# Side-chain changes in a nanobody designed against a thioredoxin family protein

The target was a thioredoxin family protein from Eubacteriales, possibly a single domain of it: MEIKILGTGCPKCRTIEENLEIALKELNIKAEVTSEGKLAEIVRYGVMITPALAIDDKVVYAGGKALSVEELKDLLAAVQADQ

The starting binder was a nanobody (VHH) of 120 residues: DVQLVESGGGLVQAGGSLRLSCAASGFTFYEYFTTWGRQAPGKGREWVSFIFKYTDITAYASSVKGRFTISRDNAKNTLYLQMNNLKPEDTALYYCAKISYNDYGPYISWGQGTQVTVSS

A model of the two together, with the target as the first chain:
Amino acid sequence: MEIKILGTGCPKCRTIEENLEIALKELNIKAEVTSEGKLAEIVRYGVMITPALAIDDKVVYAGGKALSVEELKDLLAAVQADQ
Amino acid sequence: DVQLVESGGGLVQAGGSLRLSCAASGFTFYEYFTTWGRQAPGKGREWVSFIFKYTDITAYASSVKGRFTISRDNAKNTLYLQMNNLKPEDTALYYCAKISYNDYGPYISWGQGTQVTVSS
């Protein structure tokens, strides 16, 4: 699983990154997590507000809020169940 | 006795609209992360839209963003999917689902689904 945080390194982007690490650990999910801060690349994902998340090159969240650990766990569980 | 019952599917012309409903018993939608997913014939299941518990935060697959709207009516305990500008590739069996947790981790409860068929 490859997870990309779409953002510019703002406080909300740092918060979602920290919460994502915790959520992945609590669900025992192995994932490669990277960040994308370049505006041109973020726009190519069709994202107009940050932070956003893409999993395996598909945008799964673009609400611009720092999701909580619990919200990220729910999102990750739902994305994995599609498979 | 958790149940999810989808309705509102049918046959529709391309460019048309449908509104799907998911009625729940045995739980409250507001308290659970819930989703609409779909499965087209001969293809894997894919998520379509999510709505987070306790909030109005939503998410959409890129293929449906701008055309589909998920909503939750807490008074009726009902989840909705408004589908506009439908395309033939939207043809699928549509499910609602919720995420729950037990001592062994997350698990999914989903309904039987409602068929949406979009003719060209």

The site centred on a helical stretch of the target from Glu70 to Val79, bordered by Leu27, the strand residue Val60 and the loop residues Leu67 and Ala81. Binder Phe33, Phe50 and Phe52 covered a largely nonpolar patch around target Leu75 and Ala78. Binder Lys53 formed salt bridges with target Glu70 and Asp74, while CDR3 reached target Leu27, Lys73, Asp74 and Ala77.

All structures and binding outcomes were computed, and none was tested by experiment. Residues are numbered sequentially along each chain, not by an antibody scheme.

## Step 1. F33G/N102T

Predicted binding was improved by F33G/N102T, and the variant became the current lead. In CDR1, Phe33 had rested against target Asp74, Leu75 and Ala78, whereas Gly33 only grazed Asp74. Binder Thr35 and Trp47 now reached target Ala78, and Trp47 also met Leu75, although a backbone hydrogen bond to target Asp82 and the salt bridge to Asp74 were lost. Removing the ring may have let its neighbours settle closer to the helix. Binder position 102 made no stable contact in either form, but neither change was tested alone.

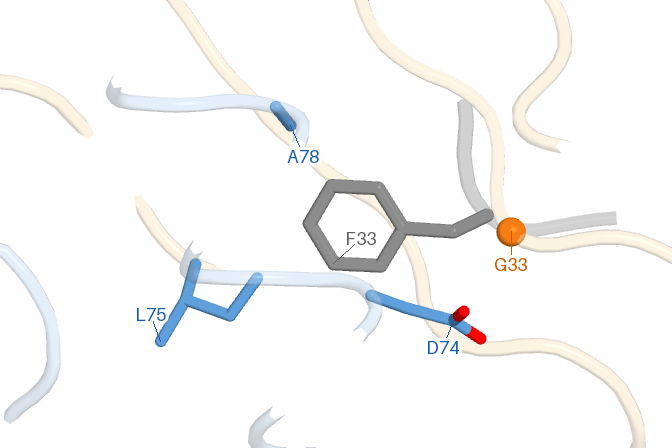
F33G is shown with target Asp74, Leu75 and Ala78, with the old side chain in gray, the new one in orange and target residues in blue. In every panel, a dashed line is a polar contact in that particular model; the text counts only contacts that most of the models share.

## Step 2. F50H/F52L

The F50H/F52L variant ranked far worse than the current lead and was dropped. In CDR2, Phe50 had covered target Asp74, Leu75 and Ala78, and Phe52 had covered Leu67, Glu71 and Leu75. The variant could not be placed reliably on the target. A more polar histidine and a smaller leucine probably matched this leucine-rich surface less well than two phenyl rings.

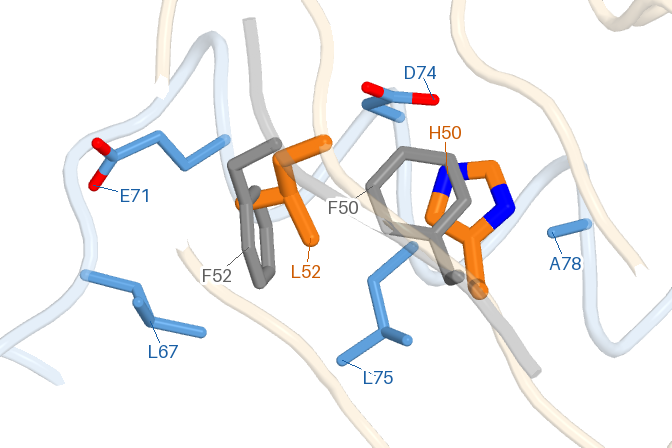
F50H/F52L is shown with target Leu67, Glu71, Asp74, Leu75 and Ala78.

## Step 3. Y101L/P106S

Y101L/P106S was predicted to be severely damaging and was not kept. In CDR3, Leu101 touched target Lys73 and Asp74 but lacked the hydrogen bonds that Tyr101 had made to them. Ser106 only brushed target Leu27 and Ala77, against which Pro106 had packed. Binder Lys53 regained its bridge to target Asp74, while binder Trp47 left target Leu75. Losing proline's nonpolar, rigid ring may have mattered, although the two changes were not separated.

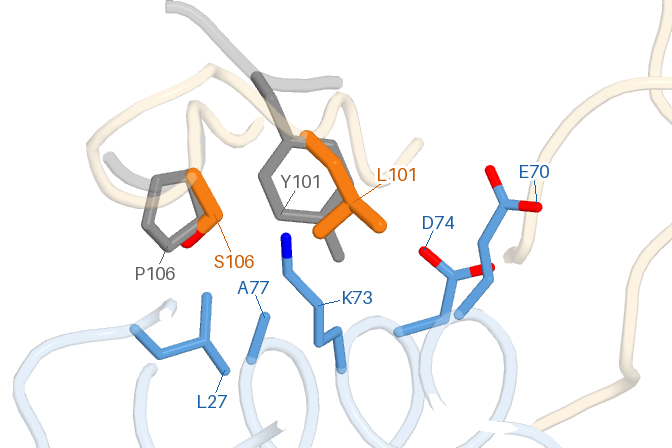
Y101L/P106S appears beside target Leu27, Glu70, Lys73, Asp74 and Ala77.

## Step 4. P106M

With P106M alone, predicted binding was greatly reduced, so the current lead stood. Binder Pro106 had sat against target Leu27 and Ala77, and no dependable arrangement emerged for the variant. Because methionine is also nonpolar, the result suggested that proline's compact shape or its restraint of the CDR3 backbone counted for more than hydrophobicity alone.

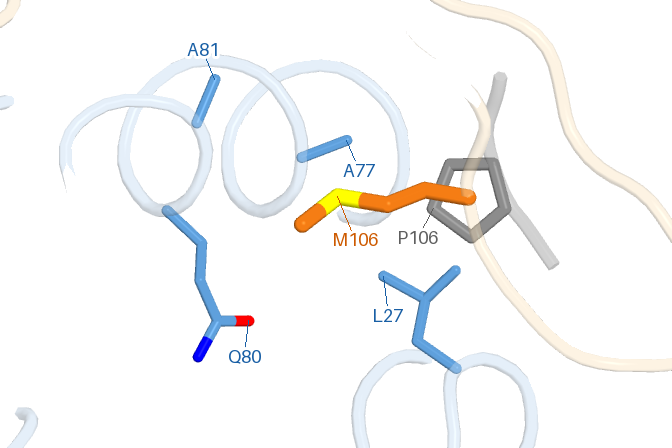
P106M is shown near target Leu27, Ala77, Gln80 and Ala81.

## Step 5. K53Y

The K53Y variant was expected to be a much weaker binder and was set aside. Binder Lys53 had lain against target Glu70 and formed a salt bridge with it. The variant's position on the target was uncertain, but tyrosine carries no positive charge, and losing that charge beside an acidic patch was a likely cause.

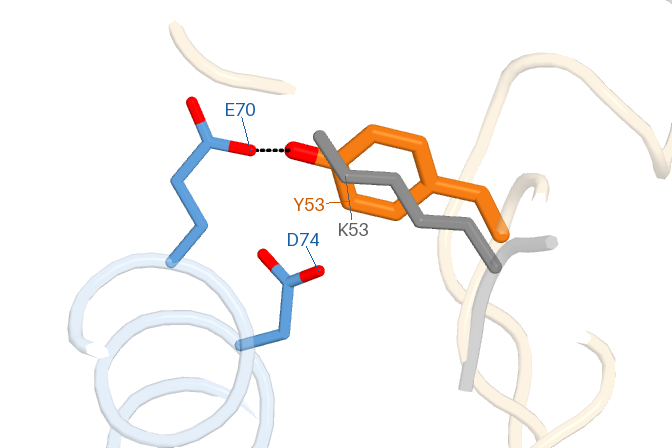
K53Y is drawn with target Glu70 and Asp74.

## Step 6. F50N/F52Y

F50N/F52Y ranked far worse and was discarded. Both binder phenylalanines had contacted target Leu75, and the variant gave no trustworthy complex. Asparagine replaced one ring with a small polar amide, while tyrosine added a hydroxyl to the other. Either could have been costly, since burying a polar group against leucines strips away its water without supplying a hydrogen-bond partner.

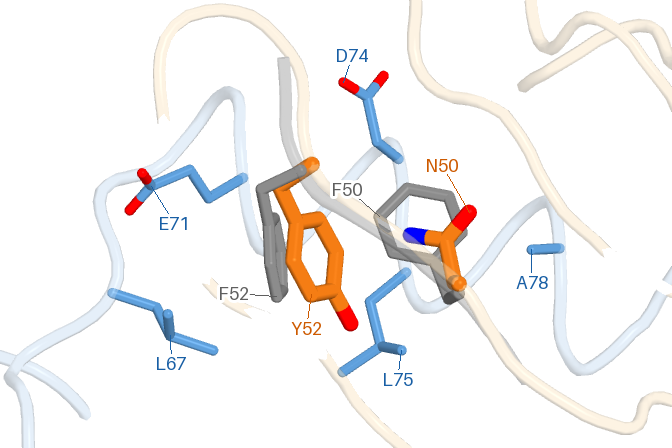
F50N/F52Y is laid onto the earlier design's pose, with target Leu67, Glu71, Asp74, Leu75 and Ala78.

## Step 7. I99V

I99V was predicted to be advantageous and was carried forward in the current lead, alongside F33G/N102T. In CDR3, Val99 packed against target Ala78, as Ile99 had, and binder Ile108 gained a contact with target Ala77. Valine keeps the branched, nonpolar character of isoleucine with one carbon fewer, which may have allowed the loop to fit more closely against these small alanines.

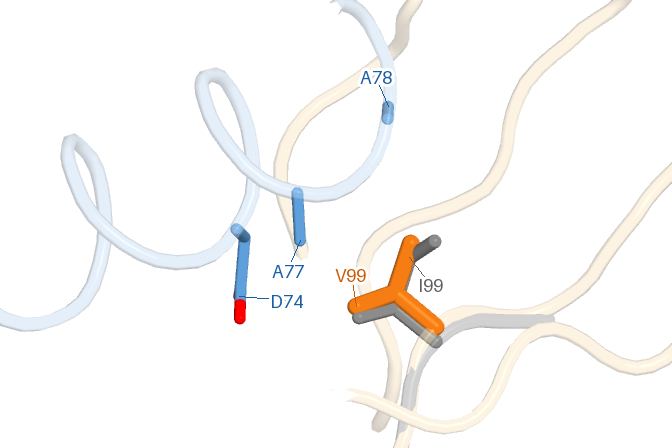
I99V is shown with target Asp74, Ala77 and Ala78.

## Step 8. G33R/K53H

Predicted binding was sharply reduced by G33R/K53H, and neither change was kept. In the current lead, Gly33 lay at the edge of target Asp74, and Lys53 bridged to both target Glu70 and Asp74. The variant's contacts could not be assigned with confidence. Arginine may have crowded the space beside the helix, and histidine, shorter than lysine and mostly uncharged, was unlikely to sustain the salt bridges.

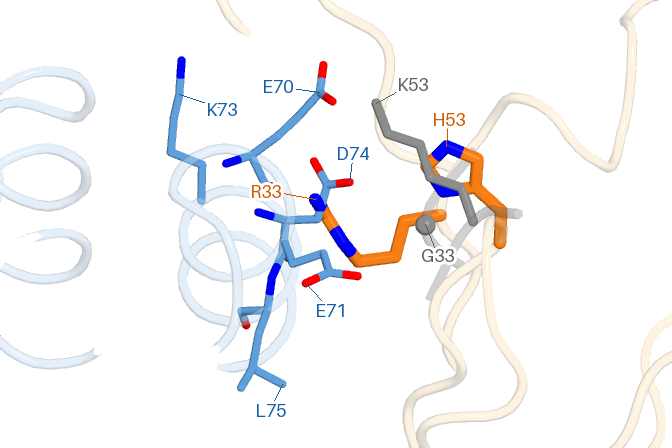
G33R/K53H is laid onto the earlier design's pose, with target Glu70, Glu71, Lys73, Asp74 and Leu75.

## Step 9. Y101A/P106M

Y101A/P106M was expected to give a far weaker binder, leaving the current lead in place. Binder Ala101 still touched target Lys73 and made a backbone hydrogen bond to Asp74, but lost the tyrosine's reach to Leu27. Binder Met106 contacted target Leu27, Ile29 and Ala77. Elsewhere, binder Asp103 paired with target Lys73 but approached the like-charged Glu26, and binder Thr35 left target Ala78. Methionine could therefore occupy the site, though perhaps only with an unfavorable rearrangement of CDR3.

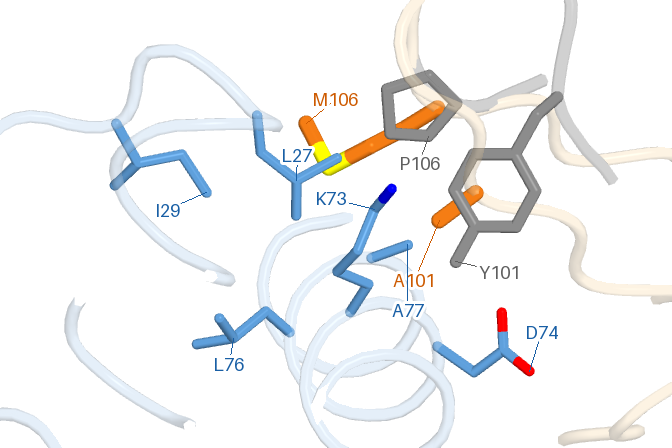
Y101A/P106M is shown with the old binder laid onto the new pose, beside target Leu27, Ile29, Lys73, Asp74, Leu76 and Ala77.

## Step 10. Y101M

Y101M left predicted binding essentially unchanged, and the current lead retained tyrosine. Binder Met101 preserved the packing against target Leu27 and Lys73 but made none of the hydrogen bonds to Lys73 and Asp74. Binder Val99 gained a contact with target Asp74. Those hydrogen bonds thus appeared dispensable when a long side chain maintained the packing.

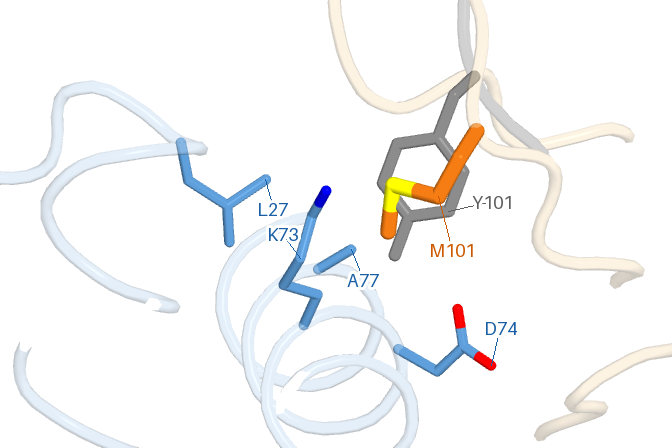
Y101M appears with target Leu27, Lys73, Asp74 and Ala77.

## Step 11. F52Y/Y101W

The F52Y/Y101W pair was predicted to be highly damaging and was rejected. Binder Phe52 had contacted target Leu67, Glu71 and Leu75, and binder Tyr101 had engaged Leu27, Lys73 and Asp74. No reliable complex was obtained, and either larger ring might have fitted poorly. F52Y had also featured in step 6, which cast suspicion on it without isolating its effect.

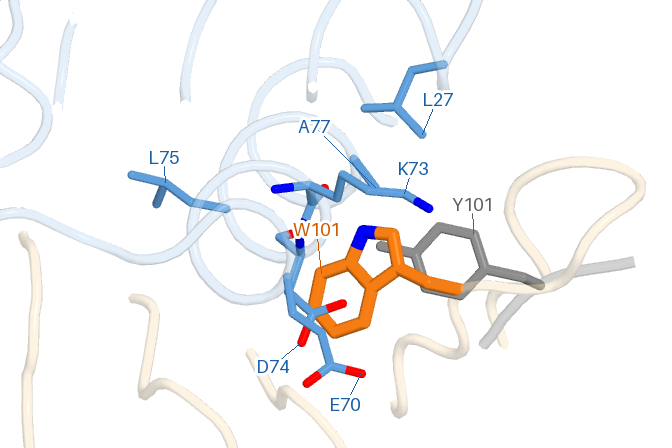
Y101W is laid onto the earlier design's pose, with target Leu27, Glu70, Lys73, Asp74, Leu75 and Ala77.

## Step 12. T35W/F50V

T35W/F50V ranked worse than the current lead and was not adopted. In CDR1, Trp35 kept threonine's contact with target Ala78 and hydrogen-bonded to Asp82, as binder Trp47 and Tyr95 now did too. However, binder Val50 scarcely reached target Leu75, and CDR3 lost packing against target Ala77 and Ala78. The new bonds at the edge of the site apparently did not make up for poorer coverage of its centre.

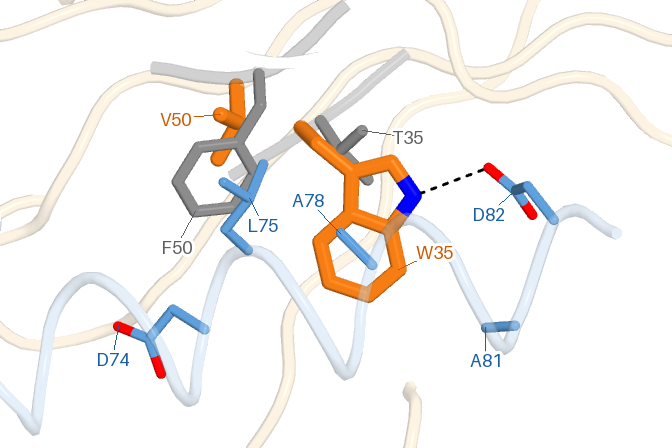
T35W/F50V is drawn with target Asp74, Leu75, Ala78, Ala81 and Asp82.

## Step 13. K53E

After K53E, predicted binding was greatly reduced, and lysine was retained. The change put a negative charge where binder Lys53 had paired with target Glu70 and Asp74. The variant could not be positioned with confidence, but repulsion probably compounded the loss of the salt bridges. Together with K53Y, this pointed to a need for positive charge here.

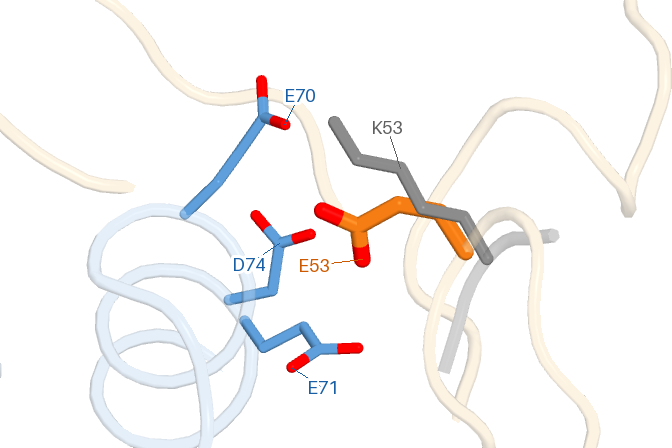
K53E is laid onto the earlier design's pose, with target Glu70, Glu71 and Asp74.

## Step 14. F50V/A59Y

The F50V/A59Y variant was expected to be a much weaker binder and went no further. Binder Phe50 had spanned target Asp74, Leu75 and Ala78, while binder Ala59 had met Tyr61 on a target strand. The new binding geometry was unresolved. Valine probably left the central patch underfilled, as in step 12, and the added tyrosine may have crowded the strand.

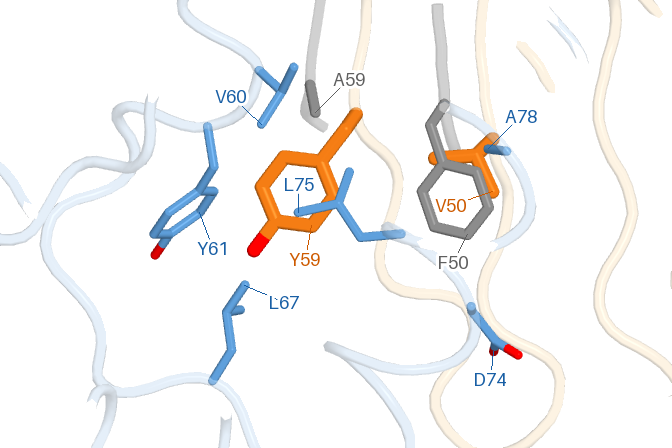
F50V/A59Y is shown with target Val60, Tyr61, Leu67, Asp74, Leu75 and Ala78.

## Step 15. T58I

T58I ranked far worse, and the current lead was kept. At this CDR2 position, both threonine and isoleucine made only marginal contact with target Tyr61, and no interaction was gained or lost elsewhere. The contacts did not explain the result.

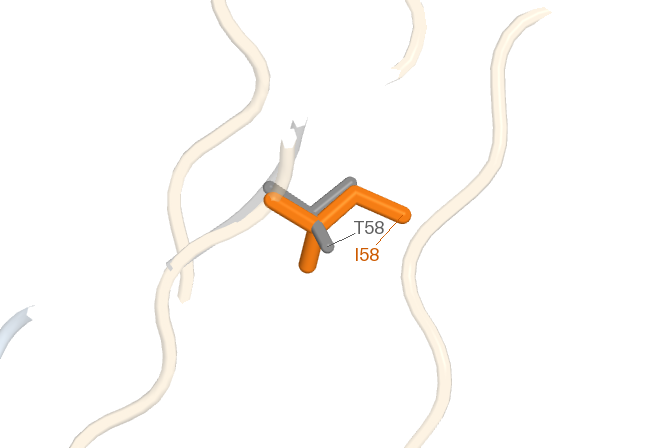
T58I is shown with no target residue close enough to be drawn.

## Step 16. T55R/P106L

T55R/P106L was predicted to be strongly damaging and was not carried forward. Binder Thr55 had only skimmed target Glu71, whereas binder Pro106 had rested on Leu27 and Ala77. The variant yielded no convincing placement. The outcome was consistent with the other replacements of Pro106, although an effect of the bulky arginine could not be excluded.

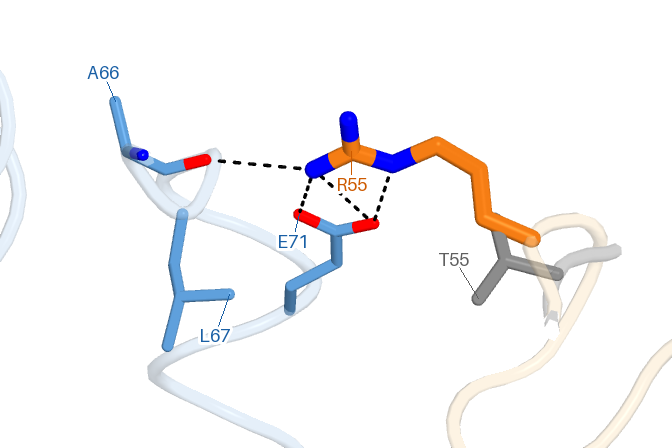
T55R appears near target Ala66, Leu67 and Glu71.

## The final design

The best design carried F33G/I99V/N102T: DVQLVESGGGLVQAGGSLRLSCAASGFTFYEYGTTWGRQAPGKGREWVSFIFKYTDITAYASSVKGRFTISRDNAKNTLYLQMNNLKPEDTALYYCAKVSYTDYGPYISWGQGTQVTVSS

It ranked far better than the start, and its interface was predicted with moderate confidence.

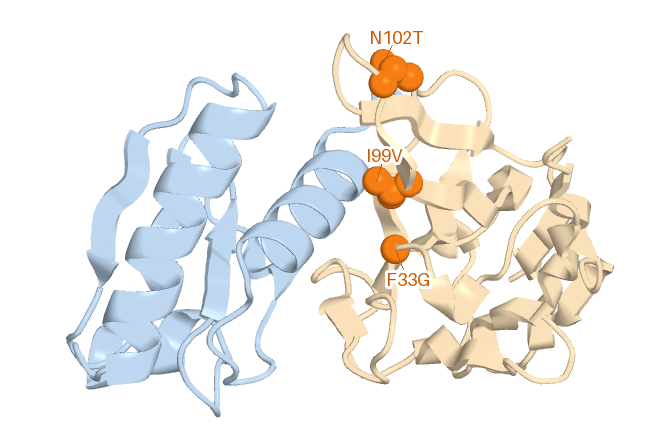
The whole final complex is shown with the target in pale blue, the binder in pale orange and the side chains that differ from the start as orange spheres.

## What the target wants from a binder

The predictions favored nonpolar aromatic coverage of target Leu67, Leu75 and Ala78, supplied by binder Phe50 and Phe52, next to a positive Lys53 facing target Glu70 and Asp74. In CDR3, they favored Pro106 against target Leu27 and Ala77, and a side chain at position 101 long enough to reach target Leu27 and Lys73, with tyrosine and methionine ranking alike. Close to the target helix, the preferred designs had small binder residues: valine at 99, and glycine at 33, which was introduced only together with Thr102. Binder Thr35, Trp47, Ile57, Ala59 and Ile108 completed the modelled packing.

The predictions argued against neutralizing or reversing the charge at binder position 53, replacing Pro106, or putting isoleucine at 58. Every variant with a smaller or more polar residue at 50 or 52 also ranked lower, although each carried two changes. Overall, they favored close packing on the target helix over extra hydrogen bonds at its edge.